# Mutating a minibinder against a Flavobacterium DUF4280 protein

The target, a DUF4280 domain-containing protein from Flavobacterium: MAEYIRNGAKLKCSAGELETNLIVTNSKKVLIQNEAAANETDNTIIKNIPVFGPCKLQPNGSNFFPCNTKPATLQWQACKSDVNIGGTKAAIDTSFISCSVGGIIKPVDSGQK

The starting design, a 71-residue minibinder: SSDFKINIDVIPIDGSEIDPEDKQTAIDRVLKMVQKNAAEIDKDVENSVDMVTKSGKKYRVRYKVTKLDNG

This is the structural model for those sequences.
Amino acid sequence: MAEYIRNGAKLKCSAGELETNLIVTNSKKVLIQNEAAANETDNTIIKNIPVFGPCKLQPNGSNFFPCNTKPATLQWQACKSDVNIGGTKAAIDTSFISCSVGGIIKPVDSGQK
Amino acid sequence: SSDFKINIDVIPIDGSEIDPEDKQTAIDRVLKMVQKNAAEIDKDVENSVDMVTKSGKKYRVRYKVTKLDNG
């Protein structure tokens, strides 16, 4: 069974060089081991999803622009269809985030211990 | 108007490592139970339920539901 994602879950973007950690800012009505569980609204760059460093889909001469250079829309996909956290679907470790620039952001771990 | 907070923990009883799948099954059951019964929750609840998995492992599932209305 897929794991429910909570604050501190490790994320990786297919186009990014760095891993980063999810920051949960929803209403925090559900805690798993005292950390807030994530839902579809935890989807804002910087606020919830810190950047992944240089973006391989944004070339800048011989280098790459940083992840947040273009205004990117982030959308959680494949969240838990039958469980809501704070009024919207819970994120699980098989969920992913589509980035409008073209990257796919996947959980590396759920943050659970 | 009914606003509440849920805190869930899964504790192995037999002292062995937690199987990640068993932990998620326990969490999923609690979330679904609270979601199904949300309209009937009118006060703080703290509960502890023991479960035995298909592999014979035993867990204590603790959850606390705290009503958030301060008025």
């Amino acid at each position: 069974m897929a794991e429910y994602i909570r604050n501190g879950a490790k994320l990786k973007c297919s186009a990014g060089e760095l891993e980063t950690n999810l920051i949960v800012t929803n209403s925090k009505k559900v805690l798993i081991q005292n950390e807030a569980a994530a839902n579809e609204t935890d989807n804002t760059i910087i606020k919830n999803i810190p950047v992944f460093g240089p973006c391989k889909l944004q070339p800048n001469g011989s280098n790459f622009f940083p992840c947040n250079t273009k205004p990117a829309t982030l959308q959680w996909q494949a969240c838990k269809s039958d469980v809501n956290i704070g009024g919207t679907k819970a994120a699980i470790d098989t969920s992913f985030i589509s980035c409008s620039v073209g990257g796919i952001i996947k959980p590396v771990d759920s943050g659970q211990k | 108007s009914s606003d509440f907070k849920i805190n869930i923990d899964v504790i192995p009883i037999d002292g062995s490592e937690i199987d990640p799948e068993d932990k998620q099954t326990a969490i999923d059951r609690v979330l679904k139970m609270v979601q199904k019964n949300a309209a009937e929750i009118d006060k703080d609840v703290e509960n502890s339920v023991d479960m035995v998995t298909k592999s014979g492992k035993k867990y204590r599932v603790r959850y606390k539901v705290t009503k958030l209305d301060n008025g």

The site combined target strand residues Val30 to Ile32, Val83 and Asn84 with nearby loops, including both ends of the chain. The binder's first strand paired backbone to backbone with the target between Lys29 and Gln33. Its first helix lay across the target's Tyr4, Val30, Ile32 and Val83, bordered by the charged Lys80 and Asp82.

All structures and binding effects described here came from computation, not from experiment. Each round mutated the best design so far, the incumbent, and was judged against it.

## Round 1: Asp28 to arginine

The opening mutation put arginine in place of the binder's Asp28. This helix residue touched the target's Met1, hydrogen-bonded to Tyr4 and formed a salt bridge with Lys80, although it sat near the like-charged Asp82.

The change was predicted to impair binding. Arginine bridged to Asp82 but gave up the aspartate's contacts, and the binder's Leu31 lost touch with Tyr4 and Val83. Small gains elsewhere on the helix apparently could not compensate.

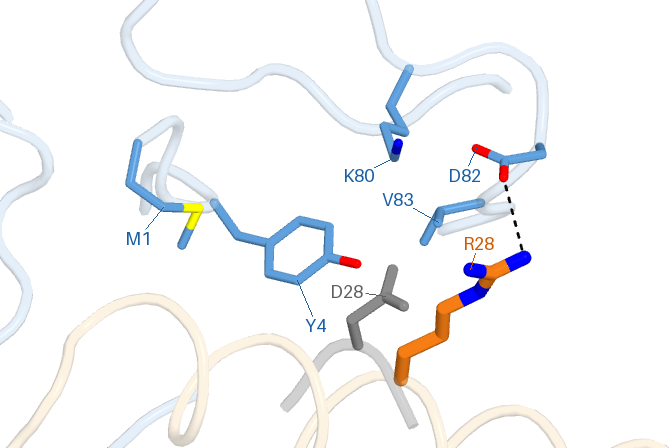
Asp28 to arginine near target Tyr4, Lys80 and Asp82, with the old side chain gray, the new one orange and target residues blue. Here and below, any dashes link polar atoms that lie close in one sampled model; a bond that most other predictions lack is treated as absent in the text.

## Round 2: Ile27 to tyrosine

Next came tyrosine in place of Ile27, a binder helix residue resting against the target's Tyr4 and Ile32.

This variant ranked lower. Tyrosine kept both neighbors, but the binder's Ile8 lost its backbone hydrogen bonds to target Leu31 and Gln33. The larger ring may have pried the paired strands apart.

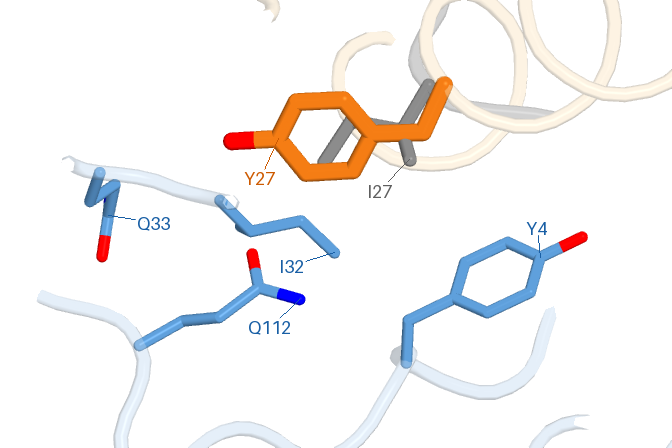
Ile27 to tyrosine beside target Tyr4 and Ile32.

## Round 3: Lys5 to proline, Pro20 and Lys23 to isoleucine, Ile27 to threonine

Proline went in place of the binder's Lys5, isoleucine in place of both Pro20 and Lys23, and threonine in place of Ile27. On the target, Lys5 had touched Lys29 and Leu31, Pro20 had grazed Glu3, Lys23 had reached Gln112 and Lys113, and Ile27 had met Tyr4 and Ile32.

The combination was predicted to diminish binding sharply, and no reliable bound arrangement emerged. Proline tends to disrupt strands and threonine offers less nonpolar surface than isoleucine, but no single mutation could be blamed.

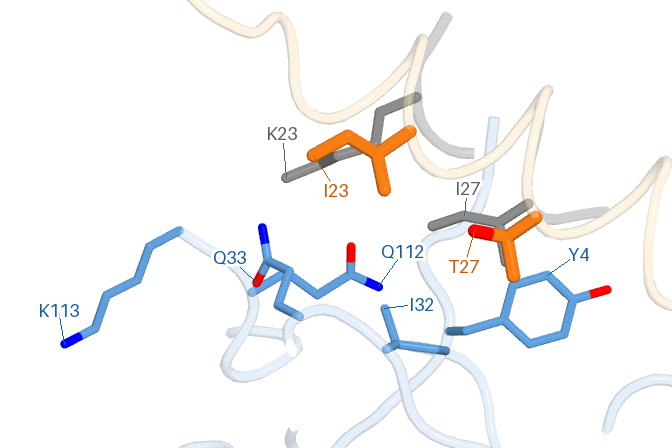
Ile27 to threonine and Lys23 to isoleucine, with target Tyr4, Ile32, Gln112 and Lys113.

## Round 4: Asp28 to glutamate

Glutamate in place of the binder's Asp28 lengthened the acid that contacted target Met1, Tyr4 and Lys80.

The mutation was expected to reduce affinity. Glutamate retained those interactions and added Val83, so the contacts did not explain the drop. Taken with the arginine result, it suggested that the position suited a short acid, perhaps because a longer chain costs more to hold still.

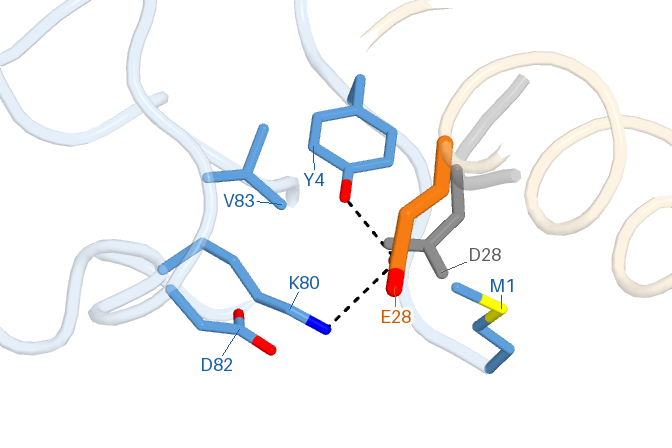
Asp28 to glutamate among target Met1, Tyr4, Lys80, Asp82 and Val83.

## Round 5: Leu31 to tyrosine

This round placed tyrosine at the binder's Leu31, which nestled among the target's Tyr4, Val30 and Val83.

The design ranked far lower and could not be placed on the target with confidence. A long, rigid ring with a polar tip probably did not fit the hydrophobic patch that leucine had covered.

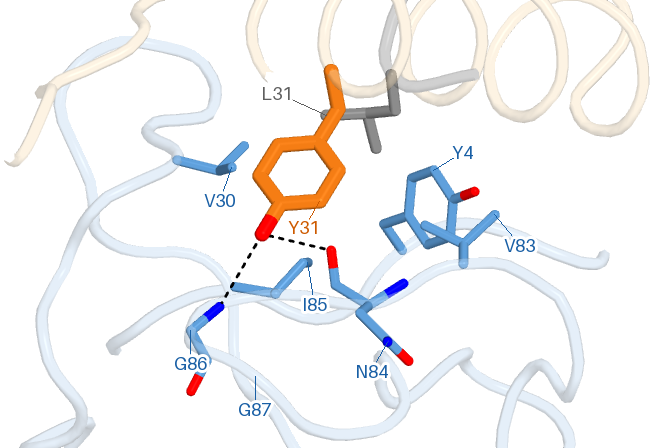
Leu31 to tyrosine near target Tyr4, Val30 and Val83.

## Round 6: Ile8 to phenylalanine

On the binder's first strand, phenylalanine went in place of Ile8, whose backbone hydrogen-bonded to target Leu31 and Gln33.

Binding was predicted to be impaired. The backbone bonds survived and the ring reached target Val30, but the binder's Ile27 lost target Ile32, and its Gln35 lost a hydrogen bond to Asp82. The added bulk may have nudged the helix out of position.

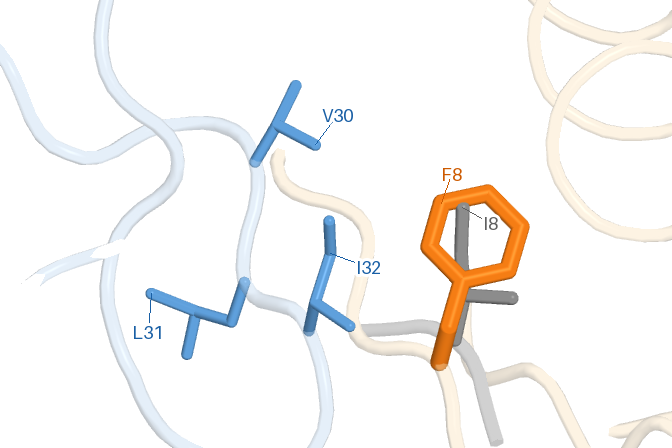
Ile8 to phenylalanine alongside target Val30, Leu31 and Ile32.

## Round 7: Lys23 to arginine

Arginine was tried in place of Lys23, a binder helix residue that leaned on target Gln112 and hydrogen-bonded to the backbone of Lys113.

The mutation was expected to enhance affinity, and the variant became the incumbent. Arginine kept the Lys113 bond and added one to Gln112, plausibly because its guanidinium group can serve several acceptors at once. Elsewhere, the binder's Ile6 gained contact with Val30, while Ile8 lost its bond to Gln33.

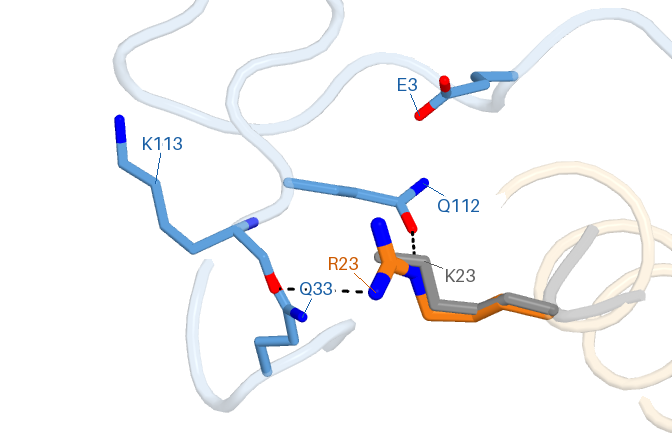
Lys23 to arginine near target Glu3, Gln112 and Lys113.

## Round 8: Glu21 to glutamine

With Arg23 carried forward, glutamine went in place of the binder's Glu21, which in the incumbent hydrogen-bonded to the backbone of target Met1.

This design ranked higher and took over as incumbent. Glutamine preserved the bond and also settled against Met1. Removing a negative charge near the target's Glu3 may have helped too.

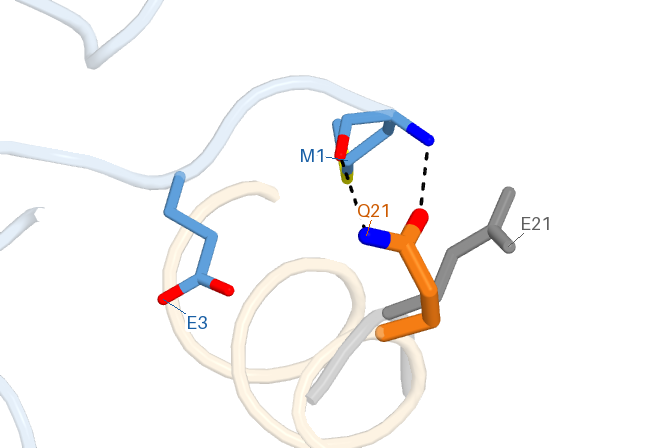
Glu21 to glutamine beside target Met1 and Glu3.

## Round 9: Gln24 to phenylalanine

Phenylalanine in place of the binder's Gln24 replaced a helix residue that touched target Met1 and Glu3 and hydrogen-bonded to Gln112 and the Tyr4 backbone.

Predicted binding was essentially unchanged, and the incumbent stayed. The ring lay against Ala2, Tyr4 and Lys80, and the binder's strand regained hydrogen bonds to Gln33 and Asn34. However, glutamine's bonds disappeared, and the binder's Gln21 and Asp28 let go of Met1. Gains and losses seemed to cancel.

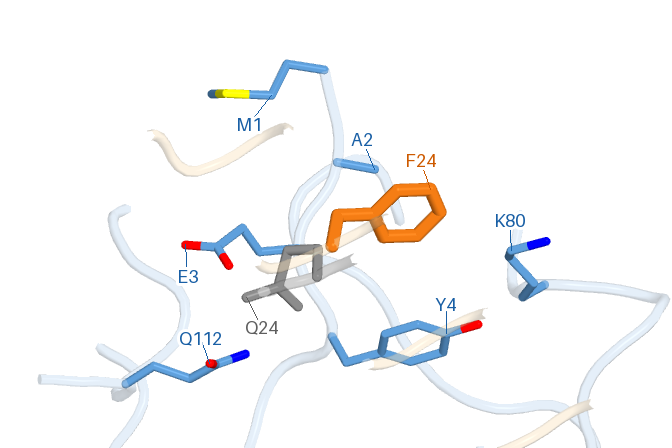
Gln24 to phenylalanine among target Met1, Ala2, Glu3, Tyr4, Lys80 and Gln112.

## Round 10: Ala38 to valine

Farther along the binder's helix, valine went in place of Ala38, which had no lasting contact with the target.

The mutation was predicted to diminish binding greatly. Valine did not engage the target either, so the contacts offered no explanation. Its branched side chain, less suited to helices than alanine, may have disturbed the binder's own fold.

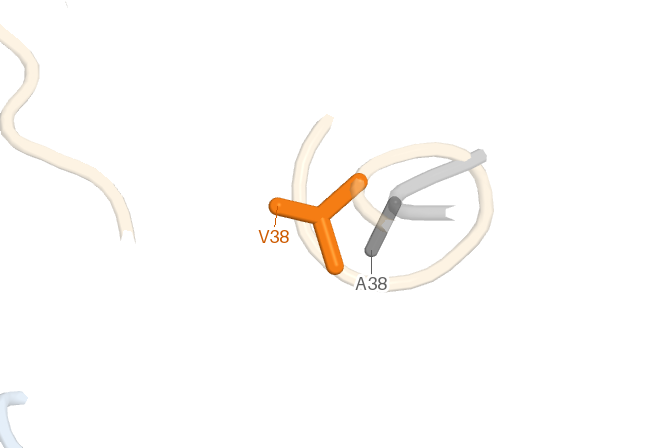
Ala38 to valine, with no target residue close enough to draw.

## Round 11: Lys5 to proline, Ile6 to valine, Gln21 to methionine, Leu31 to aspartate

The binder received proline in place of Lys5, valine in place of Ile6, methionine in place of Gln21 and aspartate in place of Leu31. The first two positions had lined the target's Lys29 to Leu31 stretch, Gln21 had held Met1, and the binder's Leu31 had covered Tyr4, Val30 and Val83.

The variant ranked far lower, and its docking was uncertain. A charge on the hydrophobic patch and a proline in the pairing strand were both plausible causes, though neither was tested alone.

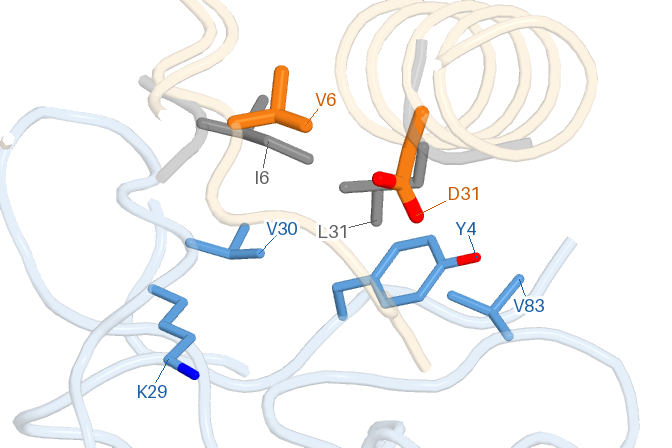
Ile6 to valine and Leu31 to aspartate, laid onto the earlier design's pose near target Tyr4, Lys29, Val30 and Val83.

## Round 12: Tyr63 to phenylalanine

Phenylalanine in place of Tyr63 removed a hydroxyl from the binder's third strand, at a position without persistent target contacts.

The design ranked about level with the incumbent and was not kept. Phenylalanine also stayed clear of the target, and the hydroxyl appeared to matter little.

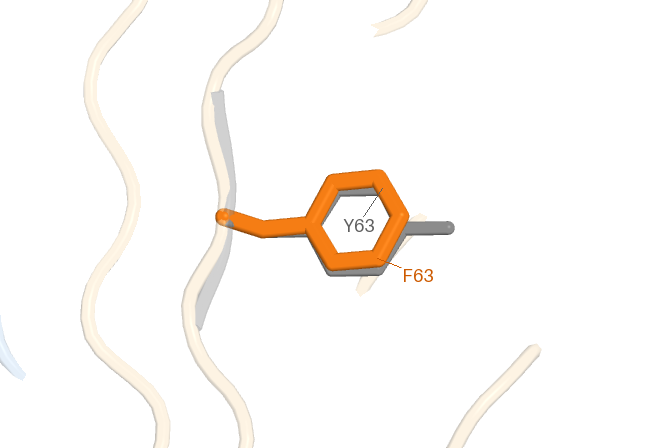
Tyr63 to phenylalanine, with no target residue within drawing range.

## Round 13: Val10 to alanine

Alanine went in place of Val10, which belonged to the binder's first strand but did not consistently touch the target.

Affinity was expected to be reduced. Alanine made no regular contact either, leaving no direct explanation at the interface. Valine favors strands and may have helped support this one.

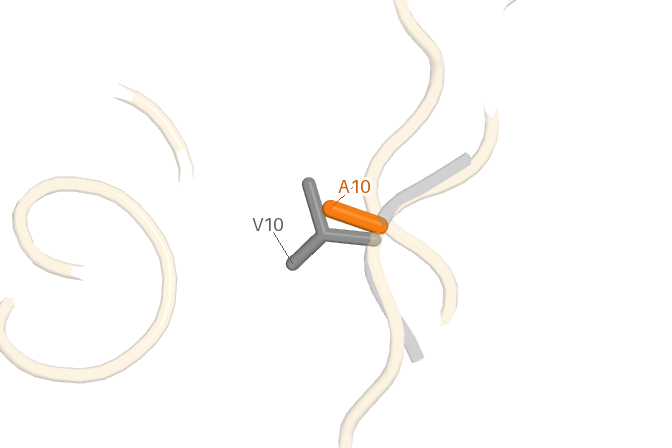
Val10 to alanine, with no target residue near enough to show.

## Round 14: Ile8 to histidine

This mutation put histidine in place of the binder's Ile8, whose backbone in the incumbent bonded to target Leu31.

It was predicted to impair binding severely, and no dependable complex was obtained. Both rings tried here had fared worse than isoleucine, suggesting a need for a branched aliphatic side chain. Histidine's polarity may have compounded a poor fit.

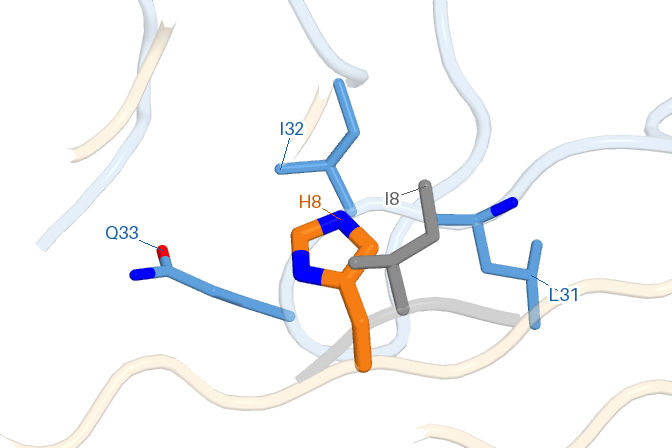
Ile8 to histidine next to target Leu31, Ile32 and Gln33.

## Round 15: Asp3 and Arg23 to asparagine, Ile27 to tyrosine, Leu31 to glutamine

Asparagine went in place of both the binder's Asp3 and Arg23, tyrosine in place of Ile27 and glutamine in place of Leu31. Asp3 had formed a salt bridge with target Lys29, Arg23 had bonded to Gln112 and Lys113, and the other two had covered the patch around Tyr4.

The design ranked far lower, with no trustworthy placement on the target. Tyr27 had already ranked lower alone, and Gln31 brought a polar group to a nonpolar surface, but their shares of the loss could not be separated from the rest.

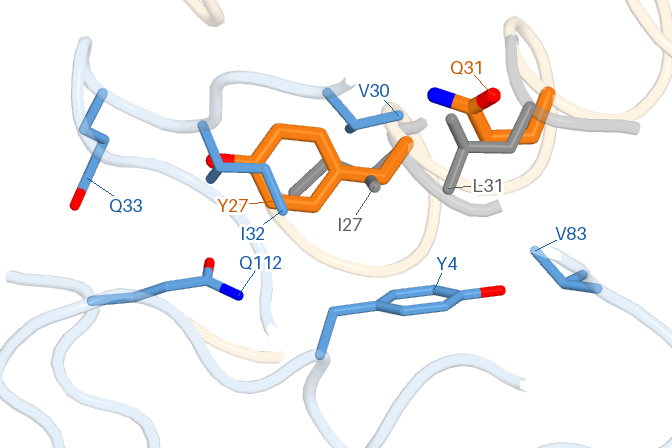
Ile27 to tyrosine and Leu31 to glutamine, laid onto the earlier design's pose near target Tyr4, Val30, Ile32 and Val83.

## Round 16: Asp3 to histidine, Phe4 to tyrosine, Ile11 to lysine, Gln24 to phenylalanine

Here the binder took histidine in place of Asp3, tyrosine in place of Phe4, lysine in place of Ile11 and phenylalanine in place of Gln24. Asp3 had bridged to target Lys29, Phe4 had brushed it, Ile11 had made no lasting contact, and Gln24 had engaged Met1, Glu3, Tyr4 and Gln112.

Together the mutations were predicted to boost binding, and all were kept. The binder's His3 and Tyr4 only skimmed Lys29, and Lys11 stayed off the target. Phe24 lay against target Ala2, Glu3, Tyr4 and Lys80, with much the same surrounding trade as in round 9. Since Phe24 alone had been neutral, the gain presumably involved the other mutations, but the contacts did not reveal how.

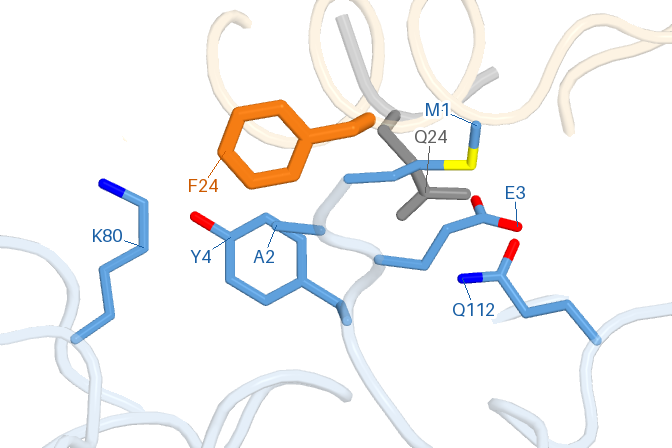
Gln24 to phenylalanine with target Ala2, Glu3, Tyr4 and Lys80 nearby.

## The resulting design

The round 16 design was the best overall: SSHYKINIDVKPIDGSEIDPQDRFTAIDRVLKMVQKNAAEIDKDVENSVDMVTKSGKKYRVRYKVTKLDNG

It carried His3, Tyr4, Lys11, Gln21, Arg23 and Phe24, and ranked far higher than the start. In its confidently predicted interface, Arg23 also formed a salt bridge with target Glu3, and the binder's Leu68 touched Lys29.

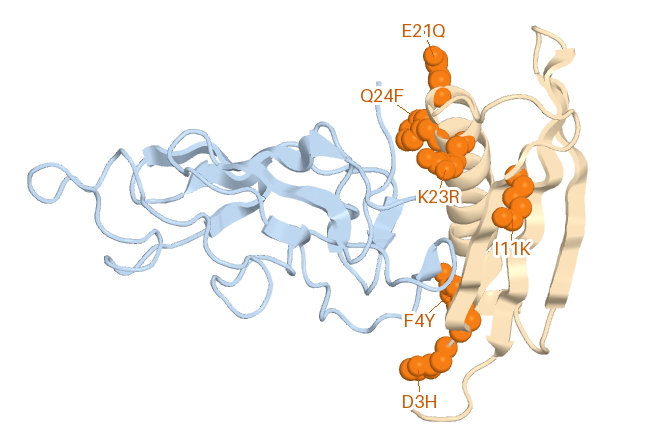
The whole final complex, with the target pale blue, the binder pale orange and side chains that differ from the start as orange spheres.

## What this target wants

The predictions favored a binder strand, positions 5 to 8, paired with the target's Lys29 to Gln33 edge, with isoleucine at 8. On the helix, they favored the aliphatic Ile27 and Leu31 over the target's Tyr4 patch, and a short acid at 28 to meet Tyr4 and Lys80. Arginine at 23 suited target Gln112 and Lys113, neutral glutamine outranked glutamate at 21, and position 24 accepted glutamine or phenylalanine. The binder's Lys32 and Gln35 contacted the target around Asp82 but were never varied.

The predictions argued against rings at binder positions 8, 27 and 31 and longer charged side chains at 28. Proline at 5 and aspartate or glutamine at 31 also looked risky, though they appeared only in combinations. Away from the interface, the predictions favored leaving Val10 and Ala38 as they were.